An antibody Fv against a bacterial nuclear transport factor 2 family protein

An arginine on a β-strand of the target, a bacterial nuclear transport factor 2 family protein, meets both chains of the starting antibody, pairing with glutamates and lying against a tyrosine.

Target sequence: MTDAAAVEAALYGVATALDSRDWAALGAAFADDAHGYGVDGRAAIVAQVQAHLGGCGPSQHLIGNLRVTVDGDTARSLAYARVFHVGAGDAADAVYECMGEYSDTWARAPEGWRLTRRRFTIAIERGDRGVLRPG

Starting Fv: VH: EVQLVESGGGLVQPGGSLKLSCAASGFTYIDEPTNWVRQAPGKGLEWVARIEFQFPVWDTYYADSVKDRFTISRDDSKNTAYLQMNNLKTEDTAVYYCARGAPGNAYSFAYWGQGTLVTVSS VL: QTVVTQEPSLTVSPGGTVTLTCGSSTGAVTVANEANWVQQKPGQAPRGLIGSTSNRFSGTPARFSGSLLGGKAALTLSGVQPEDEAEYYCLLEYVSYAVFGGGTKLTVL

Folding the sequences together gives this model.
């Protein structure tokens, strides 16, 4: 497996962890001192995501148009994401959809590639952000 | 056509405050990162601050030289970013530019305004 | 405190080739630093040329190219024109901040 293919697989793994609410897998995808979702550190990142997806119904993070650049033990990736969320509980009739681009940086670790910085720029959104809430 | 217009510069005494505006038009993305960059007379460029949307929050970053004195913010309804500058010092005297990225390079410095002059002097 | 270092000045003849470099006090510059190159002529606002190490923005002449070279970001001008006389700044991204270099004054003689 090339380094670029390994980064691609890791990127898809993050999307799977998000949609399955696998918080351990999500945490393992980040470096200890990563920045993402507006916070610093792996534990804080997982907590931030959980505060917005933990109480959601089904979701899907569809990743495409991937571009990866590898330079030794560091990498950078760009990917389109289309993300659809369905509400739960009293928000069960609501949906939230957004489309944009992940701009991510990565570092090689013994266990595989880890996210060091995750950015998401939203181009299009529809629906009710209130779908995104803690469990 | 993409355009960035800074305003709000002027003359202020040390310890004073000013609020700069960066009005953006012609951009496609609703949450593009916006940077402030300054240039003191006869000197080079210095990055000052950035605001970007990092779901689910607006994330902000500051150069050490301005941290705790400057606050970057945004009004999405006006597609405008602001730089609130408090406790101004003479070394803050500069032309202040805003800059934004290009499509596919959102975190780049592709587009620049013409700048607004801030003079901090007794 | 991160320092980004550029040559203070360089001279090139019209039609010649010159390479400007951009080094970091933190170590080798990589693609994760997302190097930008910015041109500024006297009395004018800055103009973006290149982002993400090597990506030319719309309107950047093809004679400008960006790369990584020997652990530094590099801007190469091939077939230099008199109007390329300007100051050139590089900017490097870090996790929570960005840093401009001191700028390179390019003279075309």
């Amino acid at each position: 497996m090339t380094d670029a293919a390994a980064v691609e697989a890791a990127l898809y793994g993050v999307a799977t962890a998000l949609d399955s609410r696998d918080w351990a897998a999500l945490g393992a995808a980040f470096a200890d001192d990563a920045h993402g979702y507006g916070v610093d550190g792996r534990a804080a990142i997982v907590a931030q995501v959980q505060a917005h997806l933990g109480g959601c119904g089904p979701s899907q993070h569809l990743i495409g148009n991937l571009r990866v650049t590898v330079d030794g033990d560091t990498a950078r990736s760009l990917a389109y994401a289309r993300v659809f969320h369905v509400g739960a509980g009293d928000a069960a009739d609501a949906v939230y959809e957004c489309m944009g681009e992940y701009s991510d940086t990565w570092a090689r670790a013994p266990e595989g590639w880890r996210l060091t910085r995750r950015r998401f720029t939203i181009a299009i959104e529809r629906g009710d952000r209130g779908v995104l809430r803690p469990g | 056509e993409v355009q960035l217009v800074e305003s709000g510069g002027g003359l202020v005494q040390p310890g004073g405050s000013l609020k700069l505006s960066c009005a953006a038009s012609g951009f496609t993305y609703i949450d593009e990162p916006t940077n402030w960059v300054r240039q003191a007379p006869g000197k080079g460029l210095e990055w000052v601050a950035r605001i970007e949307f990092q779901f689910p929050v607006w994330d902000t970053y500051y150069a050490d030289s301005v941290k705790d004195r400057f606050t970057i913010s945004r009004d999405d309804s006006k597609n405008t970013a602001y730089l609130q500058m408090n406790n101004l010092k003479t070394e803050d005297t500069a032309v202040y530019y805003c800059a934004r990225g290009a499509p596919g390079n959102a975190y780049s410095f592709a587009y620049w305004g013409q700048g607004t002059l801030v003079t901090v002097s007794s | 405190q991160t320092v980004v270092t550029q040559e203070p000045s360089l001279t090139v003849s019209p039609g010649g080739t010159v390479t400007l470099t951009c080094g970091s006090s933190t170590g080798a510059v990589t693609v994760a630093n997302e190097a930008n190159w910015v041109q500024q002529k006297p009395g004018q606002a800055p103009r973006g040329l290149i982002g993400s190490t090597s990506n030319r923005f719309s309107g950047t002449p093809a004679r400008f190219s960006g790369s990584l070279l020997g652990g530094k970001a590099a801007l190469t001008l091939s077939g230099v024109q008199p109007e390329d006389e300007a100051e050139y700044y590089c900017l490097l991204e870090y996790v929570s901040y960005a840093v401009f270099g001191g700028g390179t004054k390019l003279t075309v003689l």

That residue is Arg119, and Arg117 and Arg76 share the site with it. Antibody residues carry the prefix VH or VL, and residues without one belong to the target. Numbering is sequential along each chain. Every structure and binding outcome here comes from prediction, with nothing measured. Each mutant is made from, and compared with, the best design so far, the incumbent.

1. VL V95G, in CDR-L3, is disfavored by the calculation. The valine only grazes His35 and Arg117, yet with glycine the complex cannot be modelled reliably. Such faint contacts explain little, though added loop flexibility may matter.

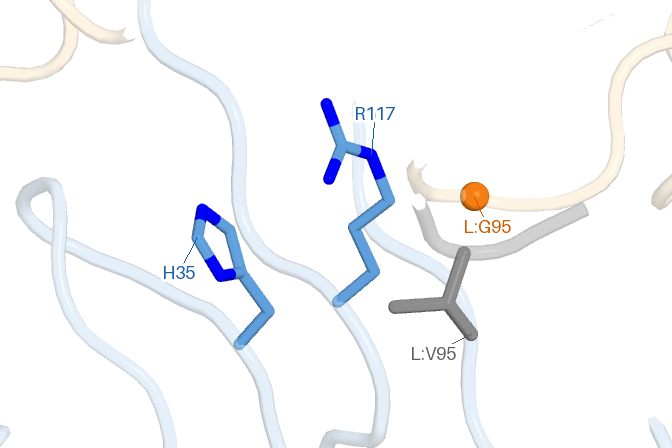
VL V95G beside His35 and Arg117, with the old side chain gray, the new orange and target residues blue. Throughout, dashed lines are the polar contacts of just the one model drawn; the discussion ignores those that don't recur across predictions.

2. VL E34R, in CDR-L1, scores far below the incumbent. The glutamate forms salt bridges with Arg76 and Arg119, whereas the mutant has no dependable placement on the target. Reversing the charge probably turns attraction into repulsion.

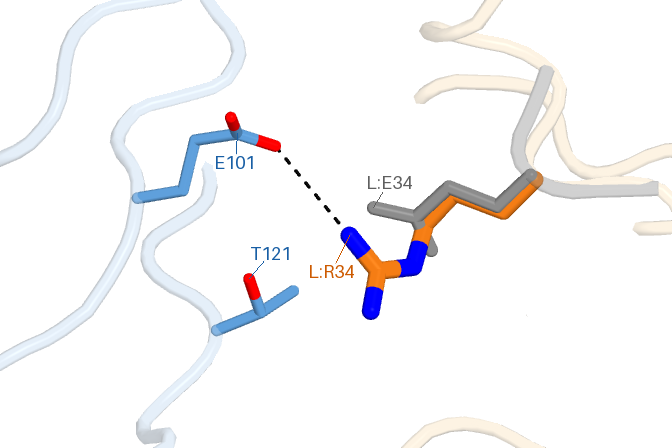
VL E34R with Glu101 and Thr121, the old binder overlaid on the new pose.

3. VH Y107L, in CDR-H3, scores about level with the incumbent and is not adopted. Leucine still rests against Arg119 but lacks the tyrosine's contact with Ser103 and hydrogen bond to Thr121. A new contact between VH Phe55 and Phe120 may compensate.

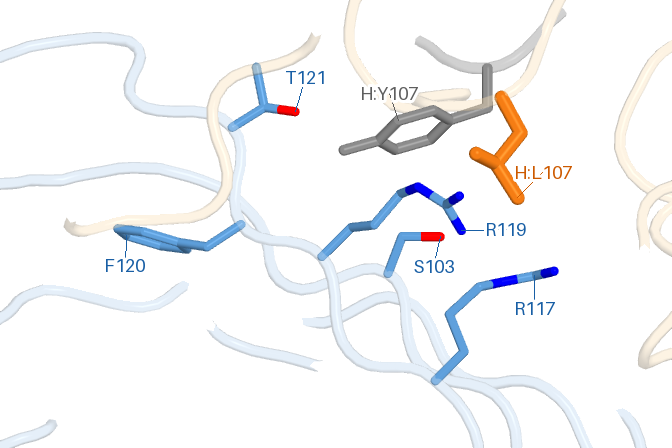
VH Y107L with Ser103, Arg119 and Thr121.

4. VL E93D, in CDR-L3, is strongly favored by the calculation and becomes the incumbent. The shorter acid keeps the salt bridge to Arg117 and gives up Arg119, which VH Glu52 also releases. VH Arg50 moves clear of the like-charged Arg119, while VH Ala106 meets Thr121, VL Val31 meets Arg76 and VL Val95 settles against Arg117. Closer seating and reduced repulsion may outweigh the lost pairing.

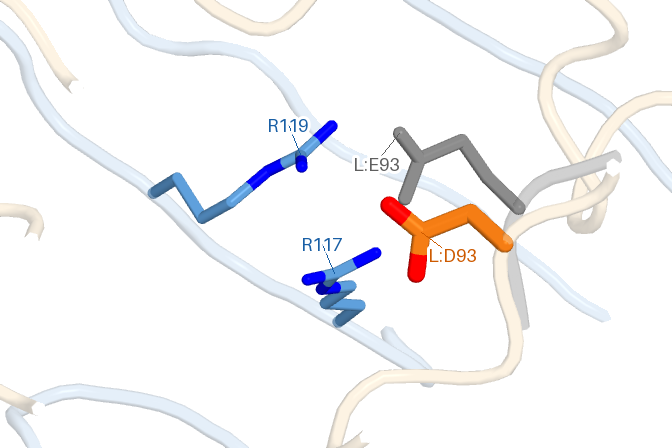
VL E93D with Arg117 and Arg119.

5. VH D31L, in CDR-H1, is computed to be highly unfavorable. Leucine still touches Ile122 but loses the aspartate's hydrogen bond to that residue's backbone, along with the Thr121 contact. An exposed strand backbone probably needs a polar partner here.

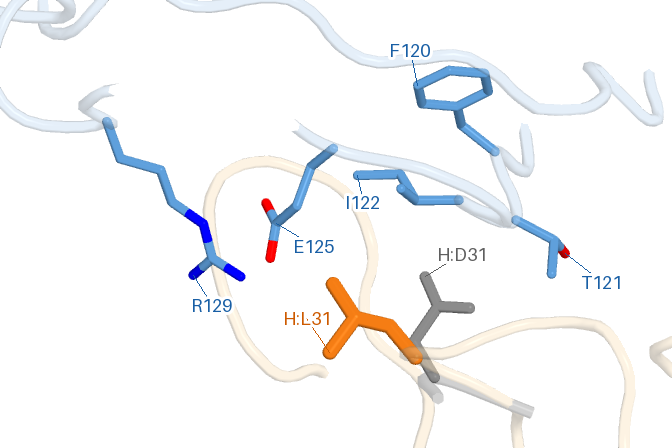
VH D31L with Thr121 and Ile122.

6. VH D31T scores above the incumbent and is carried forward. Threonine preserves the hydrogen bond to the Ile122 backbone and adds main-chain pairing with the same residue, while VH Tyr29 comes against Glu101. A small polar side chain that readily adopts strand geometry seems to suit this edge.

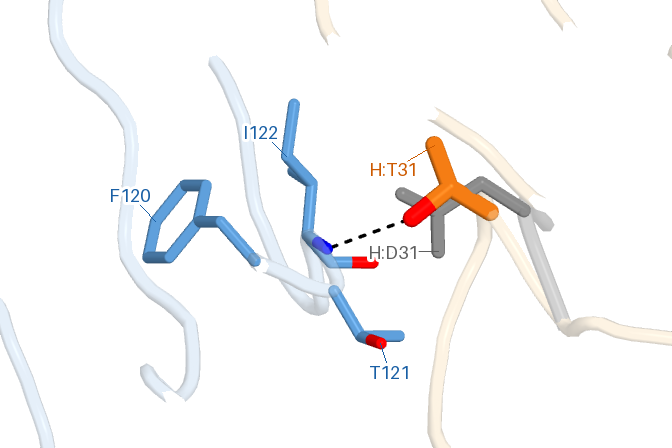
VH D31T with Phe120, Thr121 and Ile122.

7. VH Y107I is strongly disfavored. Isoleucine stays against Arg119 but forfeits the Ser103 contact and the hydrogen bonds to Thr121 and the Phe120 backbone, and neighboring VH Ala106 leaves Thr121. Since leucine is tolerated in the starting design, losing the hydroxyl is an incomplete explanation. Branching near the backbone, or the altered incumbent, may account for the difference.

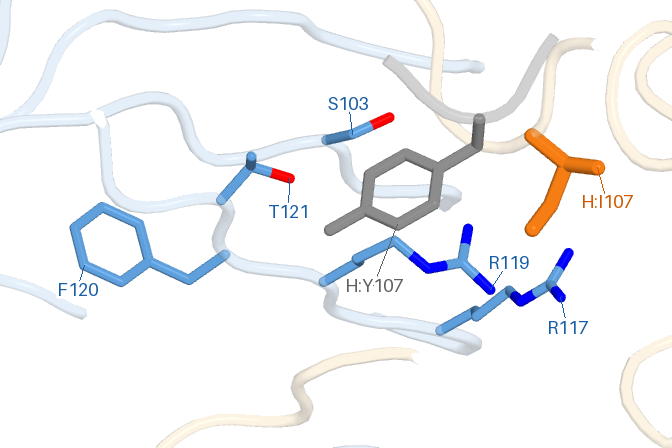
VH Y107I with Ser103, Arg119, Phe120 and Thr121.

8. With VH F53S, in CDR-H2, the mutant scores far below the incumbent. The phenyl ring covers Ile122, whereas serine touches Thr121 and hydrogen-bonds to the Phe120 backbone. The new polar bond apparently cannot repay the loss of nonpolar packing.

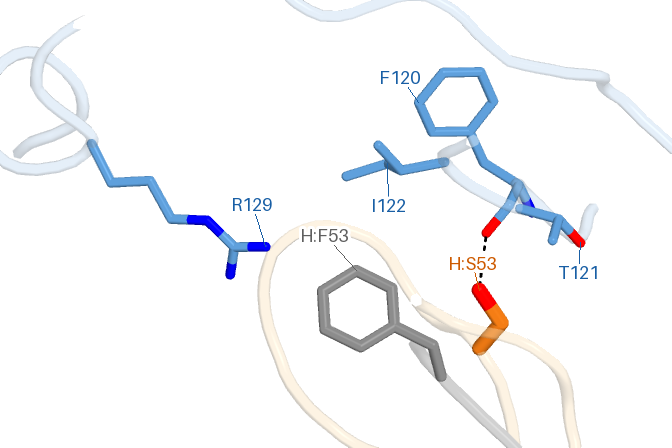
VH F53S with Phe120, Thr121 and Ile122.

9. VH I30S, in CDR-H1, is computed to be very unfavorable. Isoleucine lies along Ile122, Ala123 and Glu125 and pairs with Ile122 through the main chain. Serine merely brushes Ile122, and VH Tyr29 parts from Glu101 and Ile122. The larger side chain probably holds the loop in register with the strand.

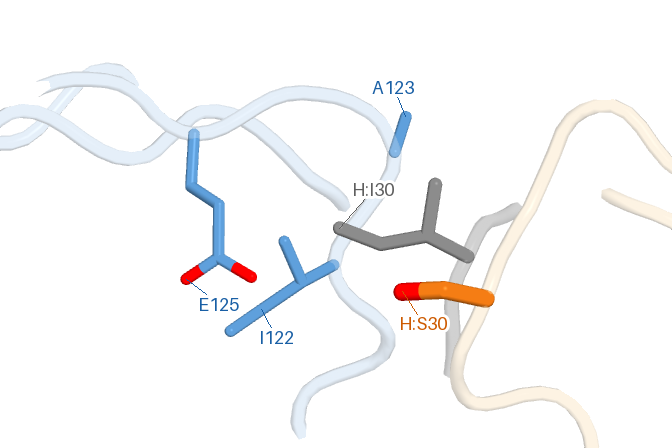
VH I30S with Ile122, Ala123 and Glu125.

10. VH P56S, in CDR-H2, makes little computed difference, so proline stays. Serine maintains the contact with His52, on a target helix, and adds a hydrogen bond to it. VH Phe55 shifts from Leu132 to Tyr37 and Gln48, in what may be an even exchange.

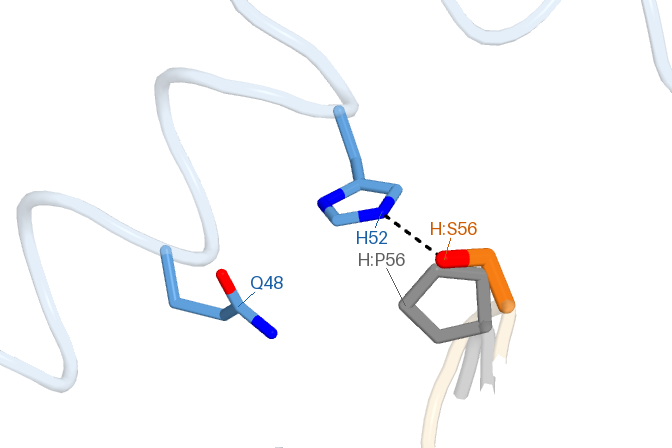
VH P56S with Gln48 and His52.

11. VL E34D is neither favored nor disfavored, and the incumbent stands. Aspartate reproduces the glutamate's salt bridges to Arg76 and Arg119. Taken with the arginine substitution, this suggests that charge matters more here than reach.

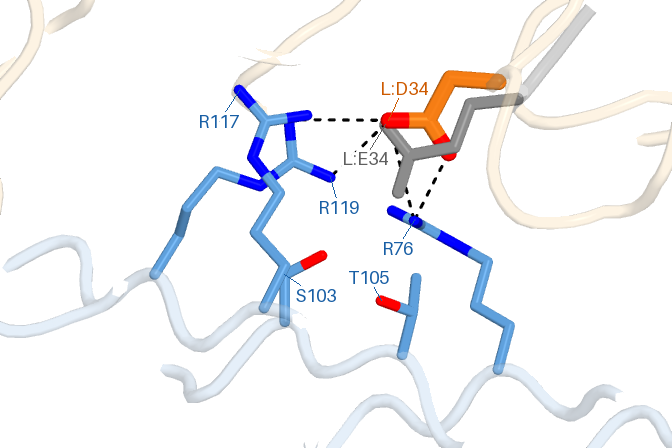
VL E34D with Arg76 and Arg119.

12. VH N105D in CDR-H3 and VL A98L in CDR-L3 together score above the incumbent, and both are kept. Aspartate turns the asparagine's glancing approach to Arg76 into a salt bridge, while VL position 98 makes no lasting target contact in either form. VL Asp93 also pairs with Arg119, although VH Arg50 again approaches that positive charge. The Arg76 bridge is a plausible cause, but neither substitution is tested alone.

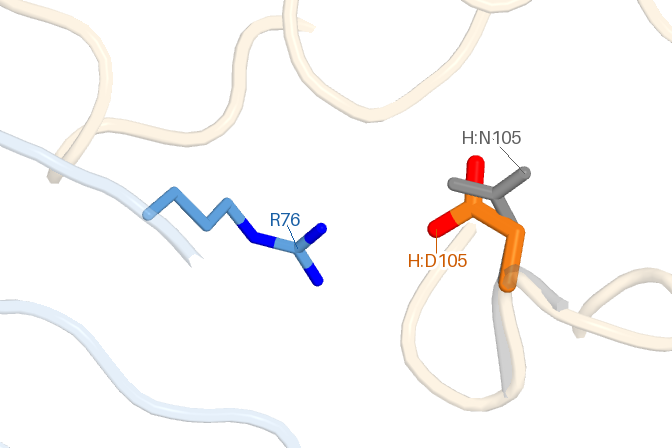
VH N105D with Arg76.

13. VH F55I, in CDR-H2, is disfavored by the calculation. Isoleucine touches Ile122 and Leu132 just as phenylalanine does, so the immediate partners do not explain the result. Elsewhere VH Tyr29 leaves Ile122 and VH Tyr107 leaves Ser103, hinting that the ring supports the wider fit.

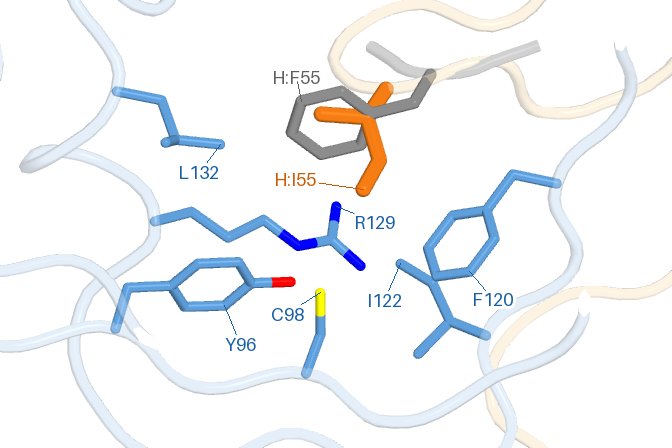
VH F55I with Ile122, Arg129 and Leu132.

14. VH F55V scores below the incumbent. Valine loses Ile122 and only skims Tyr37, Gln48 and Leu132, and the salt bridge from VL Glu34 moves from Arg119 to Arg117. Both branched replacements may lack the ring's breadth.

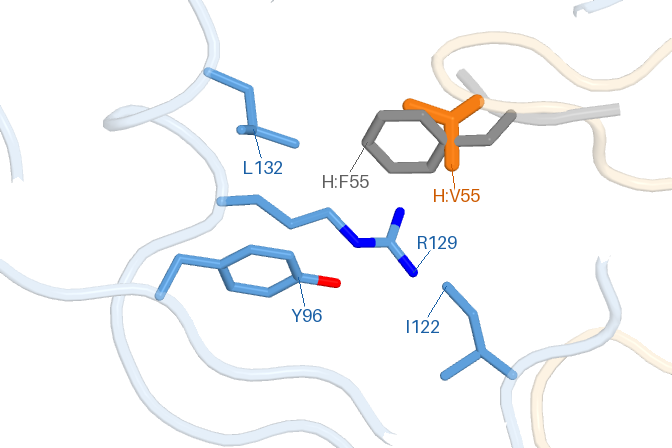
VH F55V with Tyr96, Ile122 and Leu132.

15. VH Y29V in CDR-H1, combined with VH G104F in CDR-H3, is computed to be unfavorable. Valine retains Thr121 but loses the tyrosine's hydrogen bond to Glu101 and its packing against Ile122 and Ala123. Phenylalanine reaches Tyr80, where glycine makes only marginal contact with Arg67, Leu78 and Glu101. Either substitution, or both, could carry the cost.

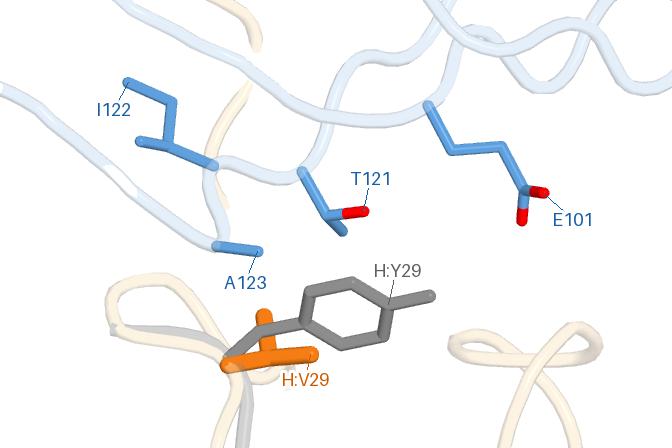
VH Y29V with Glu101, Thr121, Ile122 and Ala123.

16. VH F53Q is disfavored by the calculation. The ring's packing against Ile122 gives way to tenuous contact with Phe120, Ile122 and Arg129, and VH Tyr29 loses its hydrogen bond to Glu101. As with serine, a polar side chain appears to cover this nonpolar spot poorly.

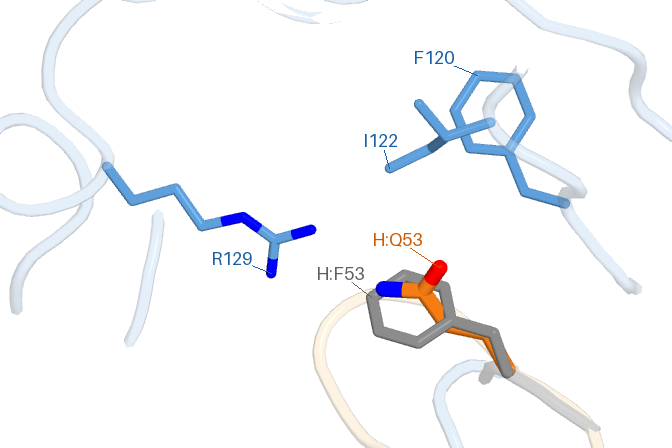
VH F53Q with Phe120, Ile122 and Arg129.

The best design overall is mutant 12, which carries VH D31T, VH N105D, VL E93D and VL A98L. It scores far above the starting Fv, and its interface is predicted with confidence.

Final Fv: VH: EVQLVESGGGLVQPGGSLKLSCAASGFTYITEPTNWVRQAPGKGLEWVARIEFQFPVWDTYYADSVKDRFTISRDDSKNTAYLQMNNLKTEDTAVYYCARGAPGDAYSFAYWGQGTLVTVSS VL: QTVVTQEPSLTVSPGGTVTLTCGSSTGAVTVANEANWVQQKPGQAPRGLIGSTSNRFSGTPARFSGSLLGGKAALTLSGVQPEDEAEYYCLLDYVSYLVFGGGTKLTVL

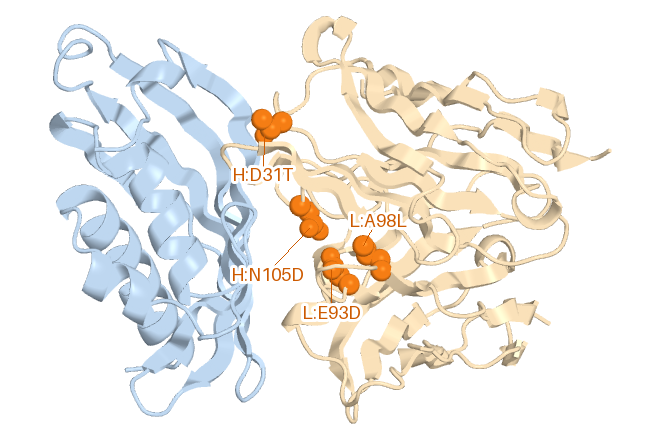
The final complex, with the target pale blue, the binder pale orange and the substituted side chains as orange spheres.

Opposite Arg76, Arg117 and Arg119, the predictions favor well-placed acids: either glutamate or aspartate at VL 34, aspartate over glutamate at VL 93, and aspartate at VH 105, the last supported only in combination with VL Leu98. Along the Ile122 strand they favor main-chain pairing from CDR-H1, with isoleucine at VH 30 and threonine at VH 31, and aromatic cover from phenylalanines at VH 53 and VH 55. Tyrosine is the safer choice at VH 107, although leucine is tolerated in the starting design, and also at VH 29, where the evidence is a double mutant. VH 56 accepts proline or serine.

The predictions argue against a positive charge at VL 34, glycine at VL 95, leucine at VH 31, isoleucine at VH 107, and smaller or polar replacements for the hydrophobic side chains surrounding Ile122.